# Fitting a helical minibinder to a DUF3791 domain protein

How does a binder cover the greasy parts of a surface without burying the charges beside them? That was the problem posed by this site on a DUF3791 domain-containing protein from Bacillota. Its helices expose phenylalanine, isoleucine and valine side chains among threonines, arginines and acidic residues, so neighbouring binder positions can face very different chemistry.

Target sequence: MSEQEELTFMQTRLIRLASEEWHMPVERVVELFRKADVFDYIETGYGIFHCEGDEAVLEDIAEFLERKGISVNA

Starting minibinder, 92 residues: NNEKLIKLFRNIVKLARKLLEEIKEKMKKKKGKDPEAAEEILALMEDFIEIEDFSMEVIKAIRKILGEDDEELEELIKEFKKIVEEFAKLTN

Backbone model:
């Protein structure tokens, strides 16, 4: 798969994983990622994130959201 | 801004189409003559199933957020449904 294809799949997996970990409907996660610029954050950090496990990347995203004043941890 | 959601959906559809066409091509060339070829085809089919599984709820969410009036979105939905239907025919 190309880098763009891997990024696309990573973004898709992270939405599903976030829904499960944060106990949010997928619709809410998608809207949150859109409004808080999480898709851009993932794309910009892809060089590092694709070397990590998805769960570790999700923790990075939660910290990014926390810096924006959004808490997702239960 | 809706552009990021449309971009994600567009890229999902492109990935699914690419995998489906790769599966079709390998099936046409190999016809199961070689155990390694059959293994490659099965691996690609597993990749497709995984992408479809992860994508289905995300795509539904994008449609719900963006609404039915977006012309590009409706074309992407039609194409994704077509891709899934074509894949189902390969596996039956």
């Amino acid at each position: 798969m190309s880098e763009q294809e891997e990024l696309t799949f990573m973004q898709t997996r992270l939405i599903r994983l976030a829904s499960e970990e944060w106990h949010m409907p997928v619709e809410r996660v998608v809207e949150l990622f859109r409004k808080a610029d999480v898709f851009d954050y993932i794309e910009t950090g892809y060089g590092i994130f694709h070397c990590e496990g998805d769960e570790a990347v999700l923790e990075d995203i939660a910290e990014f959201l926390e810096r924006k004043g959004i808490s997702v941890n239960a | 801004n809706n552009e990021k959601l449309i971009k994600l959906f567009r890229n999902i559809v492109k990935l699914a189409r690419k995998l489906l066409e790769e599966i079709k091509e390998k099936m046409k060339k190999k016809k199961g003559k070689d155990p390694e070829a059959a293994e490659e085809i099965l691996a690609l089919m597993e990749d497709f199933i995984e992408i479809e599984d992860f994508s289905m709820e995300v795509i539904k969410a994008i449609r719900k957020i963006l609404g039915e009036d977006d012309e590009e979105l409706e074309e992407l939905i039609k194409e994704f449904k077509k891709i899934v239907e074509e894949f189902a025919k390969l596996t039956n």

The binder met the site with two helices. Helix 1 ran past target residues M1, E5, T8, F39 and D40. Helix 2 crossed the target's F9, R13, I15 and R16 and continued to V26, E27, V30 and E31.

Every structure and outcome here was computed, and none was measured. Each step mutated the reference, meaning the best design so far, and was compared with it.

## Step 1: N1W+F54E+V58E

In the starting binder, N1 only grazed target R34. On helix 2, F54 lay against the target's F9, R13 and R16, and V58 touched its I15. Computed binding went down sharply, and the start remained the reference.

W1 found no lasting partner. E54 hydrogen-bonded to target T12 and kept R13, while E58 sat against target T12 and I15. Placing a carboxylate beside an isoleucine probably cost more in lost hydration than it returned, although the simultaneous mutations prevent singling one out.

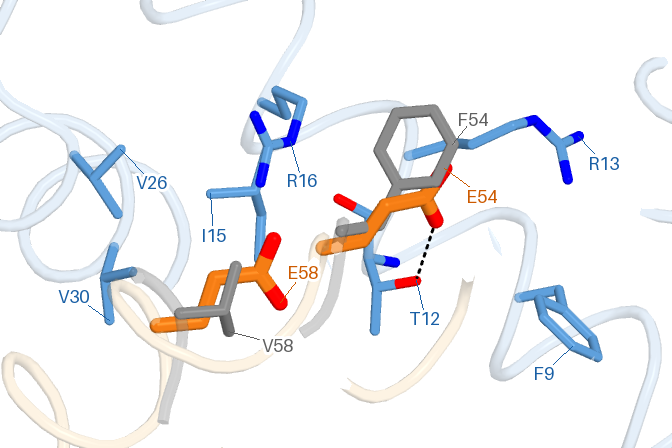
F54E and V58E near target T12, R13, I15 and R16, with old side chains in gray, new ones in orange and target residues in blue. Here and below, any dashes link polar atoms that lie close in one sampled model; a bond that most other predictions lack is treated as absent in the text.

## Step 2: L15A

The binder's L15, on helix 1, rested on target M1 and E5. Trimming it to alanine was predicted to be harmless, but brought no gain and was not kept.

A15 still reached target E5 and now touched F9, while binder F54 picked up target T12. The leucine's bulk seems to have contributed little, or small adjustments nearby made up for it.

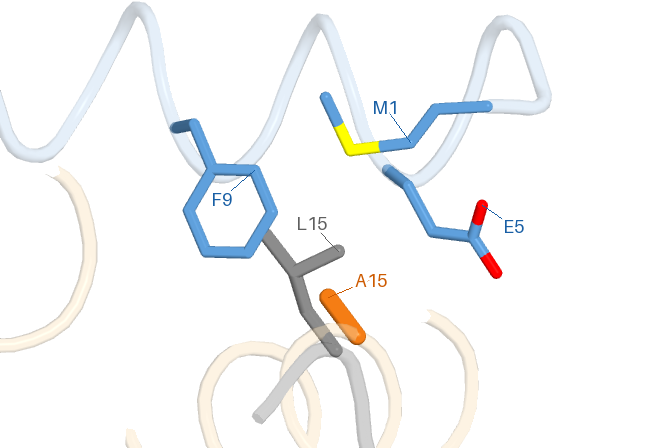
L15A beside target M1, E5 and F9.

## Step 3: I51A

Binder I51, on helix 2, packed against the ring of target F9. With alanine there, computed binding went down steeply, and the mutation was dropped.

A51 was too short to hold any contact, and neighbouring binder E50 also left target F9. That E50 contact had vanished in step 2 without harm, which points to the isoleucine itself as the important cover for the ring.

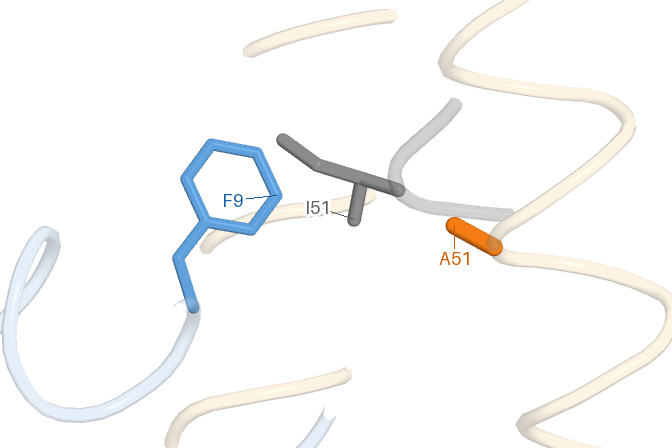
I51A next to target F9.

## Step 4: K4N+L8Q+E50K

Binder K4 formed a salt bridge with target D40, while L8 touched target F39 and E50 touched target F9. The combination was predicted to be very harmful, so the reference stood.

N4 lost the salt bridge, and K50 made no stable contact. Q8 stayed on target F39 and added a hydrogen bond to target T12. That bond evidently did not compensate, perhaps because an ion pair and a nonpolar side chain had been given up together.

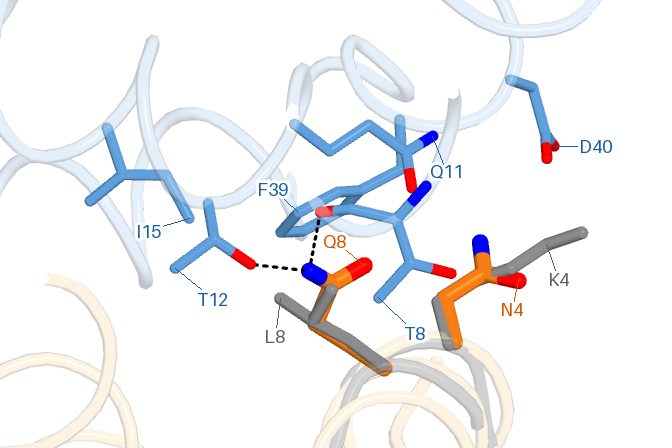
L8Q and K4N with target T12, F39 and D40.

## Step 5: I65F

Further along helix 2, binder I65 lay on target V30 and E31. Computed binding went down with phenylalanine, and the isoleucine was retained.

F65 leaned on target R34 and left both earlier partners. The rigid ring probably could not settle where the branched side chain had fitted, so a larger hydrophobic group was no substitute for a well-shaped one.

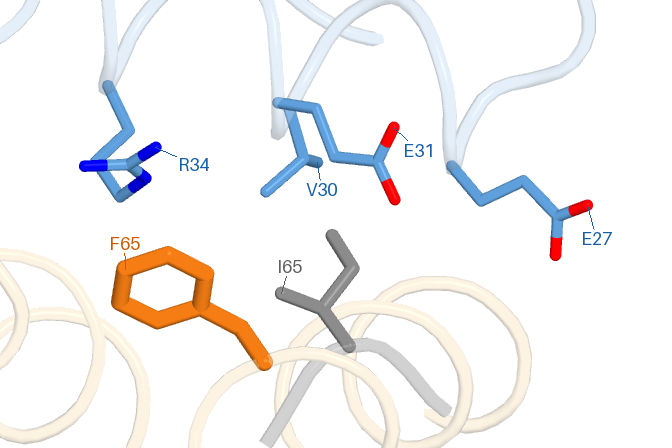
I65F among target V30, E31 and R34.

## Step 6: L8F+L19V+V58I

Binder L8 touched target F39, V58 touched target I15, and L19 had no regular partner on the target. Computed binding went up, and this triple mutant became the reference.

F8 spread across target T8, Q11, T12, I15 and F39. I58 kept target I15 and added T12, which binder I12 also reached, while V19 stayed off the target. Fuller nonpolar packing around target T12 and I15 is a plausible explanation, but the gain belongs to the three mutations as a set.

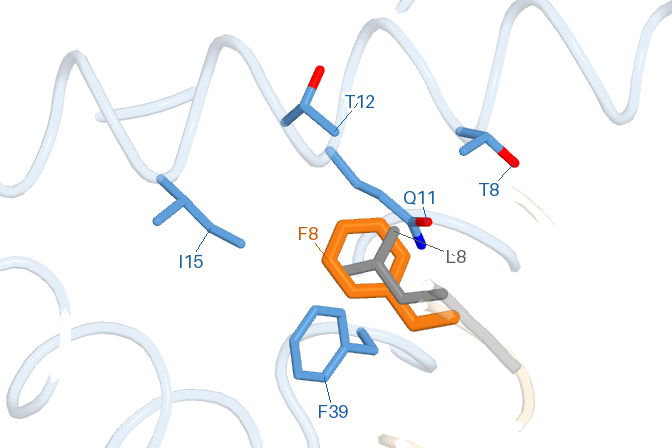
L8F with target T8, Q11, T12, I15 and F39.

## Step 7: L5M

On helix 1, binder L5 sat against target V30, R34 and F39. Methionine left computed binding about level and was not adopted.

M5 kept the same partners, as might be expected of a flexible, nonpolar side chain of similar size. Binder K4 and K7 formed salt bridges with target E43, but some packing on target T12 and R13 disappeared, with no net benefit.

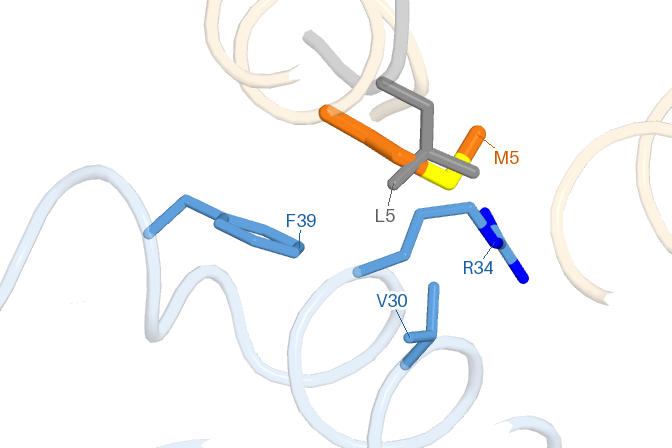
L5M against target V30, R34 and F39.

## Step 8: L5Q+N11Y+I58Y

Binder L5 touched target V30, R34 and F39, N11 touched target T8, and I58 touched target T12 and I15. Together these mutations were predicted to be harmless, and the reference did not change.

Q5 retained only target R34. Y11 covered target Q4 as well as T8, and Y58 moved over to target V30. Gains from the aromatic rings may have offset losses at position 5, so this result does not show that each mutation was neutral alone.

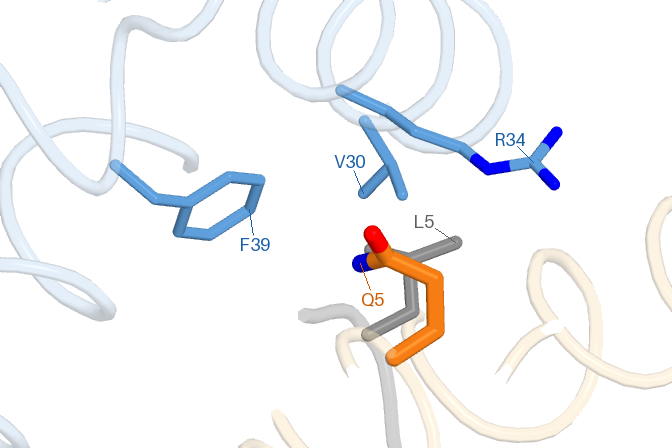
L5Q near target V30, R34 and F39.

## Step 9: K4V+F8H+I12K

Binder K4 paired with target D40, F8 spanned the patch from target T8 to F39, and I12 rested on target T12. This set was predicted to be harmful and was discarded.

V4 touched target F39 in place of the salt bridge. H8 hydrogen-bonded to target Q11 and kept F39, but lost T8, T12 and I15. K12 hydrogen-bonded to target T12. As in step 4, new hydrogen bonds apparently failed to repay the loss of packing and an ion pair.

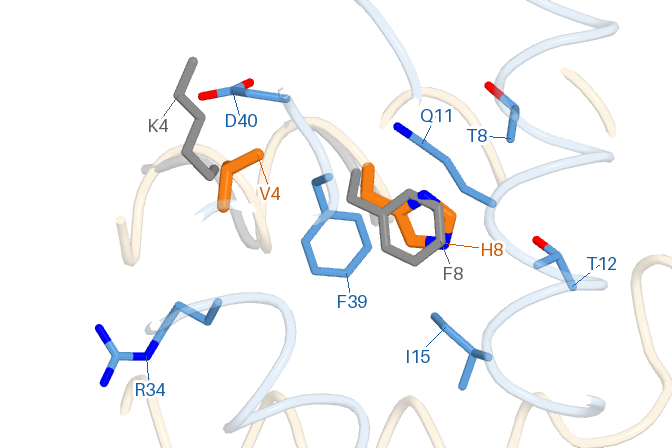
F8H and K4V with target Q11, T12, I15, F39 and D40.

## Step 10: N11V+D53W+E57M

Binder N11 touched target T8, E57 touched target V26, and D53 had no steady contact in this reference. Computed binding went far down, leaving the reference in place.

V11 reached target E5 and T8, M57 stayed on target V26, and W53 merely brushed target R16. The added hydrophobic surface found little new to cover. Removing two acidic side chains near the target's arginines may also have hurt, though the contacts do not establish a cause.

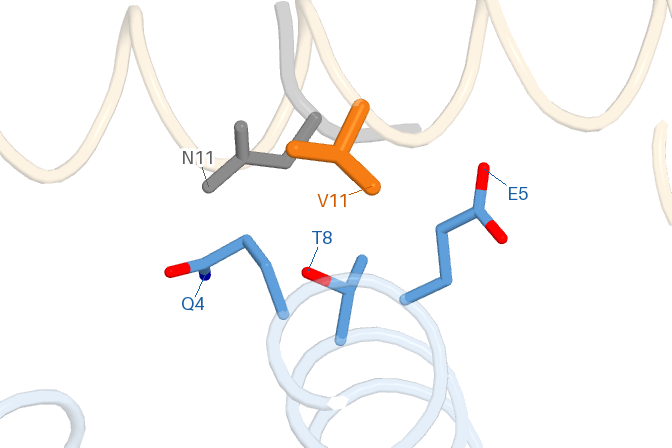
N11V beside target Q4, E5 and T8.

## Step 11: N11V+K18Y+F54Y

Binder N11 lay on target T8, K18 made a salt bridge with target E5, and F54 lay across target F9, R13 and R16. The prediction was strongly harmful, and none of these mutations was kept.

V11 touched target Q4, E5 and T8, and Y54 added target T12 to the phenylalanine's partners. Y18 lost touch with the target. Valine at position 11, a poor helix former placed among polar residues, was shared with step 10, which makes it a suspect without isolating it.

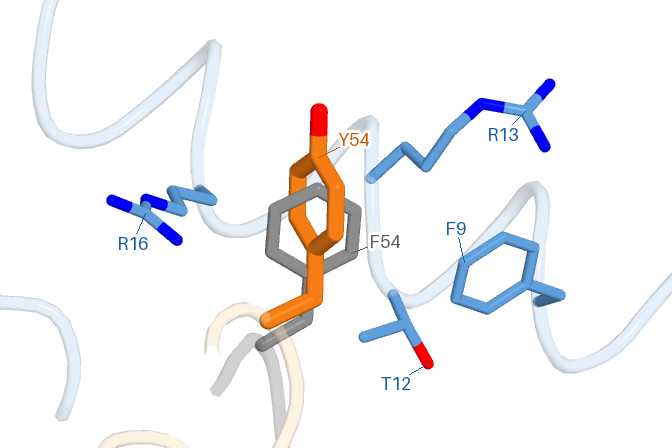
F54Y with target F9, T12, R13 and R16.

## Step 12: L5R

This mutation put arginine in place of binder L5, which packed against target V30, R34 and F39. Computed binding went down drastically, and the leucine stayed.

The complex could not be modelled reliably, so there were no new contacts to interpret. Methionine had been tolerated here, as had glutamine alongside other mutations. The likely trouble was therefore a long, positive side chain pressed into a nonpolar patch beside the target's own R34.

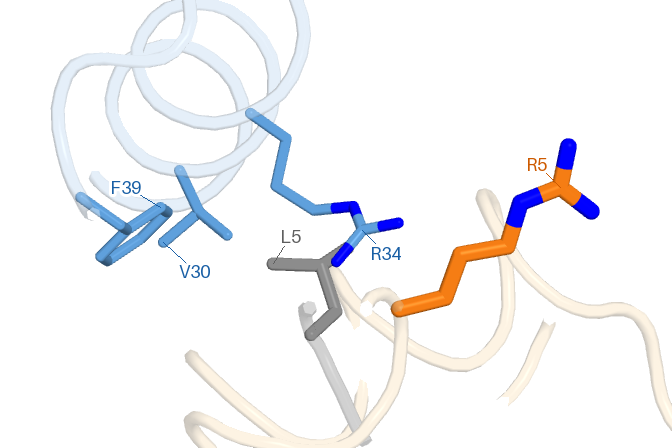
L5R with target V30, R34 and F39.

## Step 13: I65P

Binder I65, in contact with target V30 and E31, was changed to proline. The mutation was predicted to be severely harmful and was set aside.

P65 had no persistent contact, and binder L5 also slipped off target V30. Proline lacks the backbone NH needed for a helical hydrogen bond, so it may have distorted helix 2 as well as removing the isoleucine's packing.

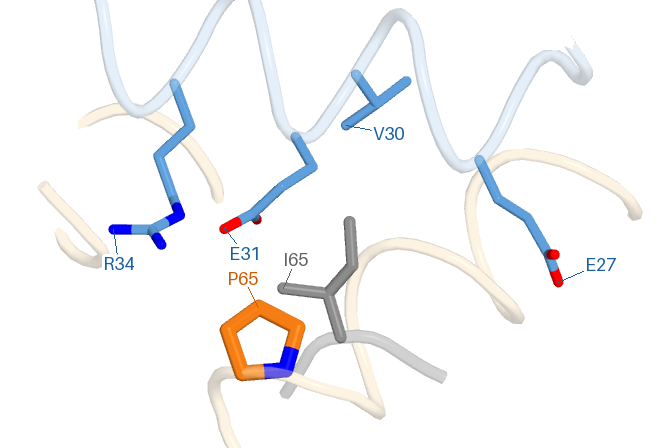
I65P near target V30, E31 and R34.

## Step 14: F54N

The ring of binder F54 lay against target F9, R13 and R16. With asparagine in its place, computed binding went up by a wide margin, and this design became the reference.

N54 touched target T12, R13 and R16. Binder D47 and E50 now reached target F9, and V19 reached target M1, while K18 lost its salt bridge with target E5. A small, neutral, polar side chain may suit this arginine-lined spot and let the helices settle better than a ring does. Glutamate had appeared here in step 1, but other mutations obscured its own effect.

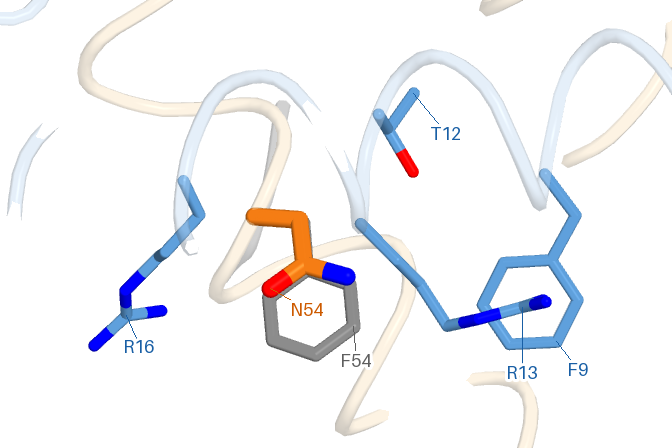
F54N with target F9, T12, R13 and R16.

## Step 15: V19I+E22W+I58Y

Binder V19 touched target M1, E22 only just reached it, and I58 packed on target T12 and I15. Computed binding went down, so the step 14 design remained the reference.

I19 lost target M1 as W22 took it up. Y58 hydrogen-bonded to the backbone of target T12 and R16 and packed on T12, I15 and V26, while binder A61 lost target V26. The tyrosine may have crowded its neighbour, but it was also part of the neutral step 8, and these contacts do not settle why the prediction fell.

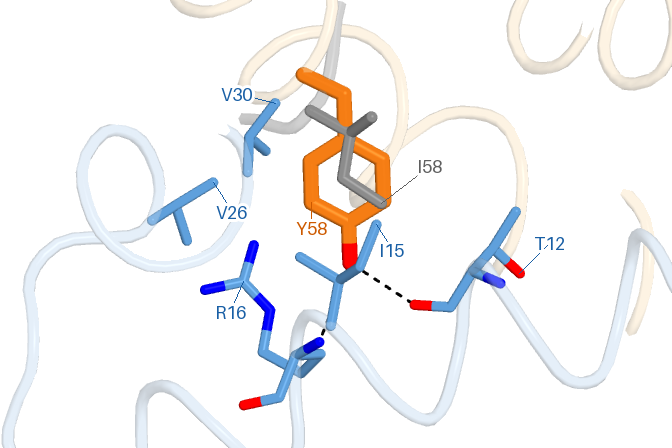
I58Y among target T12, I15, R16 and V26.

## Step 16: A38I

Binder A38, on helix 2, made no regular contact with the target. Isoleucine there was predicted to be harmless and was not carried forward.

I38 did not engage the target either, which probably explains why it made so little difference.

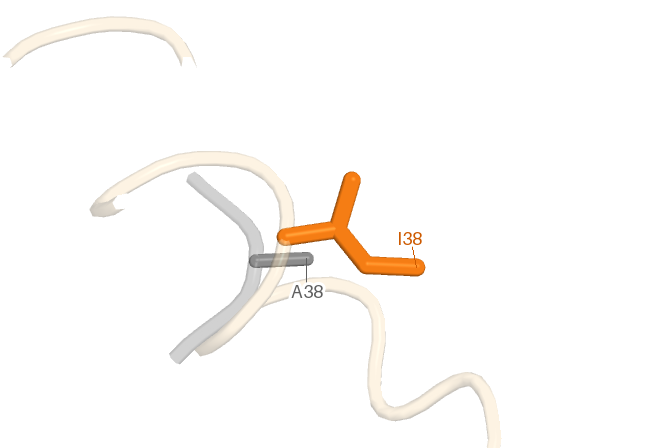
A38I, with no target residue close enough to be drawn.

## The resulting design

The best design came from step 14 and carried L8F+L19V+F54N+V58I. Its predicted binding was far better than that of the start, and its interface was modelled with confidence.

Final sequence: NNEKLIKFFRNIVKLARKVLEEIKEKMKKKKGKDPEAAEEILALMEDFIEIEDNSMEIIKAIRKILGEDDEELEELIKEFKKIVEEFAKLTN

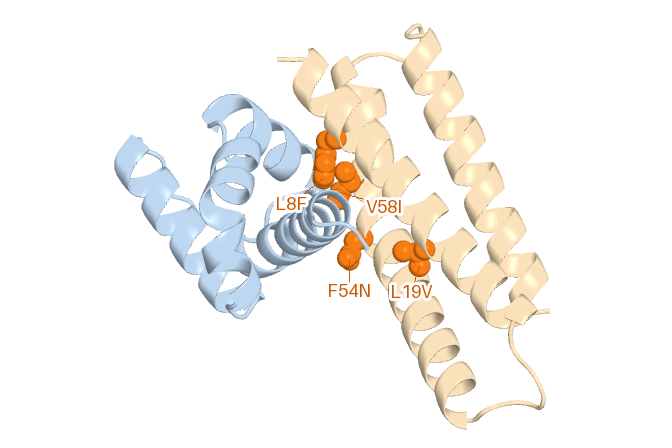
The whole final complex, with the target in pale blue, the binder in pale orange and the side chains that differ from the start as orange spheres.

## What this target wants from a binder

The predictions favored well-fitted nonpolar side chains over the target's hydrophobic patches. Single mutations supported isoleucine at binder position 51 against target F9, isoleucine at 65 against target V30 and E31, and leucine or methionine at 5 against target V30, R34 and F39. Binder F8 and I58, packed around target T12 and I15, were favored as part of a combination.

Beside target R13 and R16, the predictions strongly preferred a small, neutral asparagine to phenylalanine at binder position 54. At the edges, binder K4 and K64 paired with target D40 and E27, though neither was tested alone. Binder positions 15 and 38 each tolerated a change in size.

The predictions argued against arginine at binder position 5, alanine at 51, and phenylalanine or proline at 65. With less certainty, since the mutations came in groups, they also disfavored glutamate at 58, valine at 11, and exchanging the packing of position 8 for a hydrogen bond.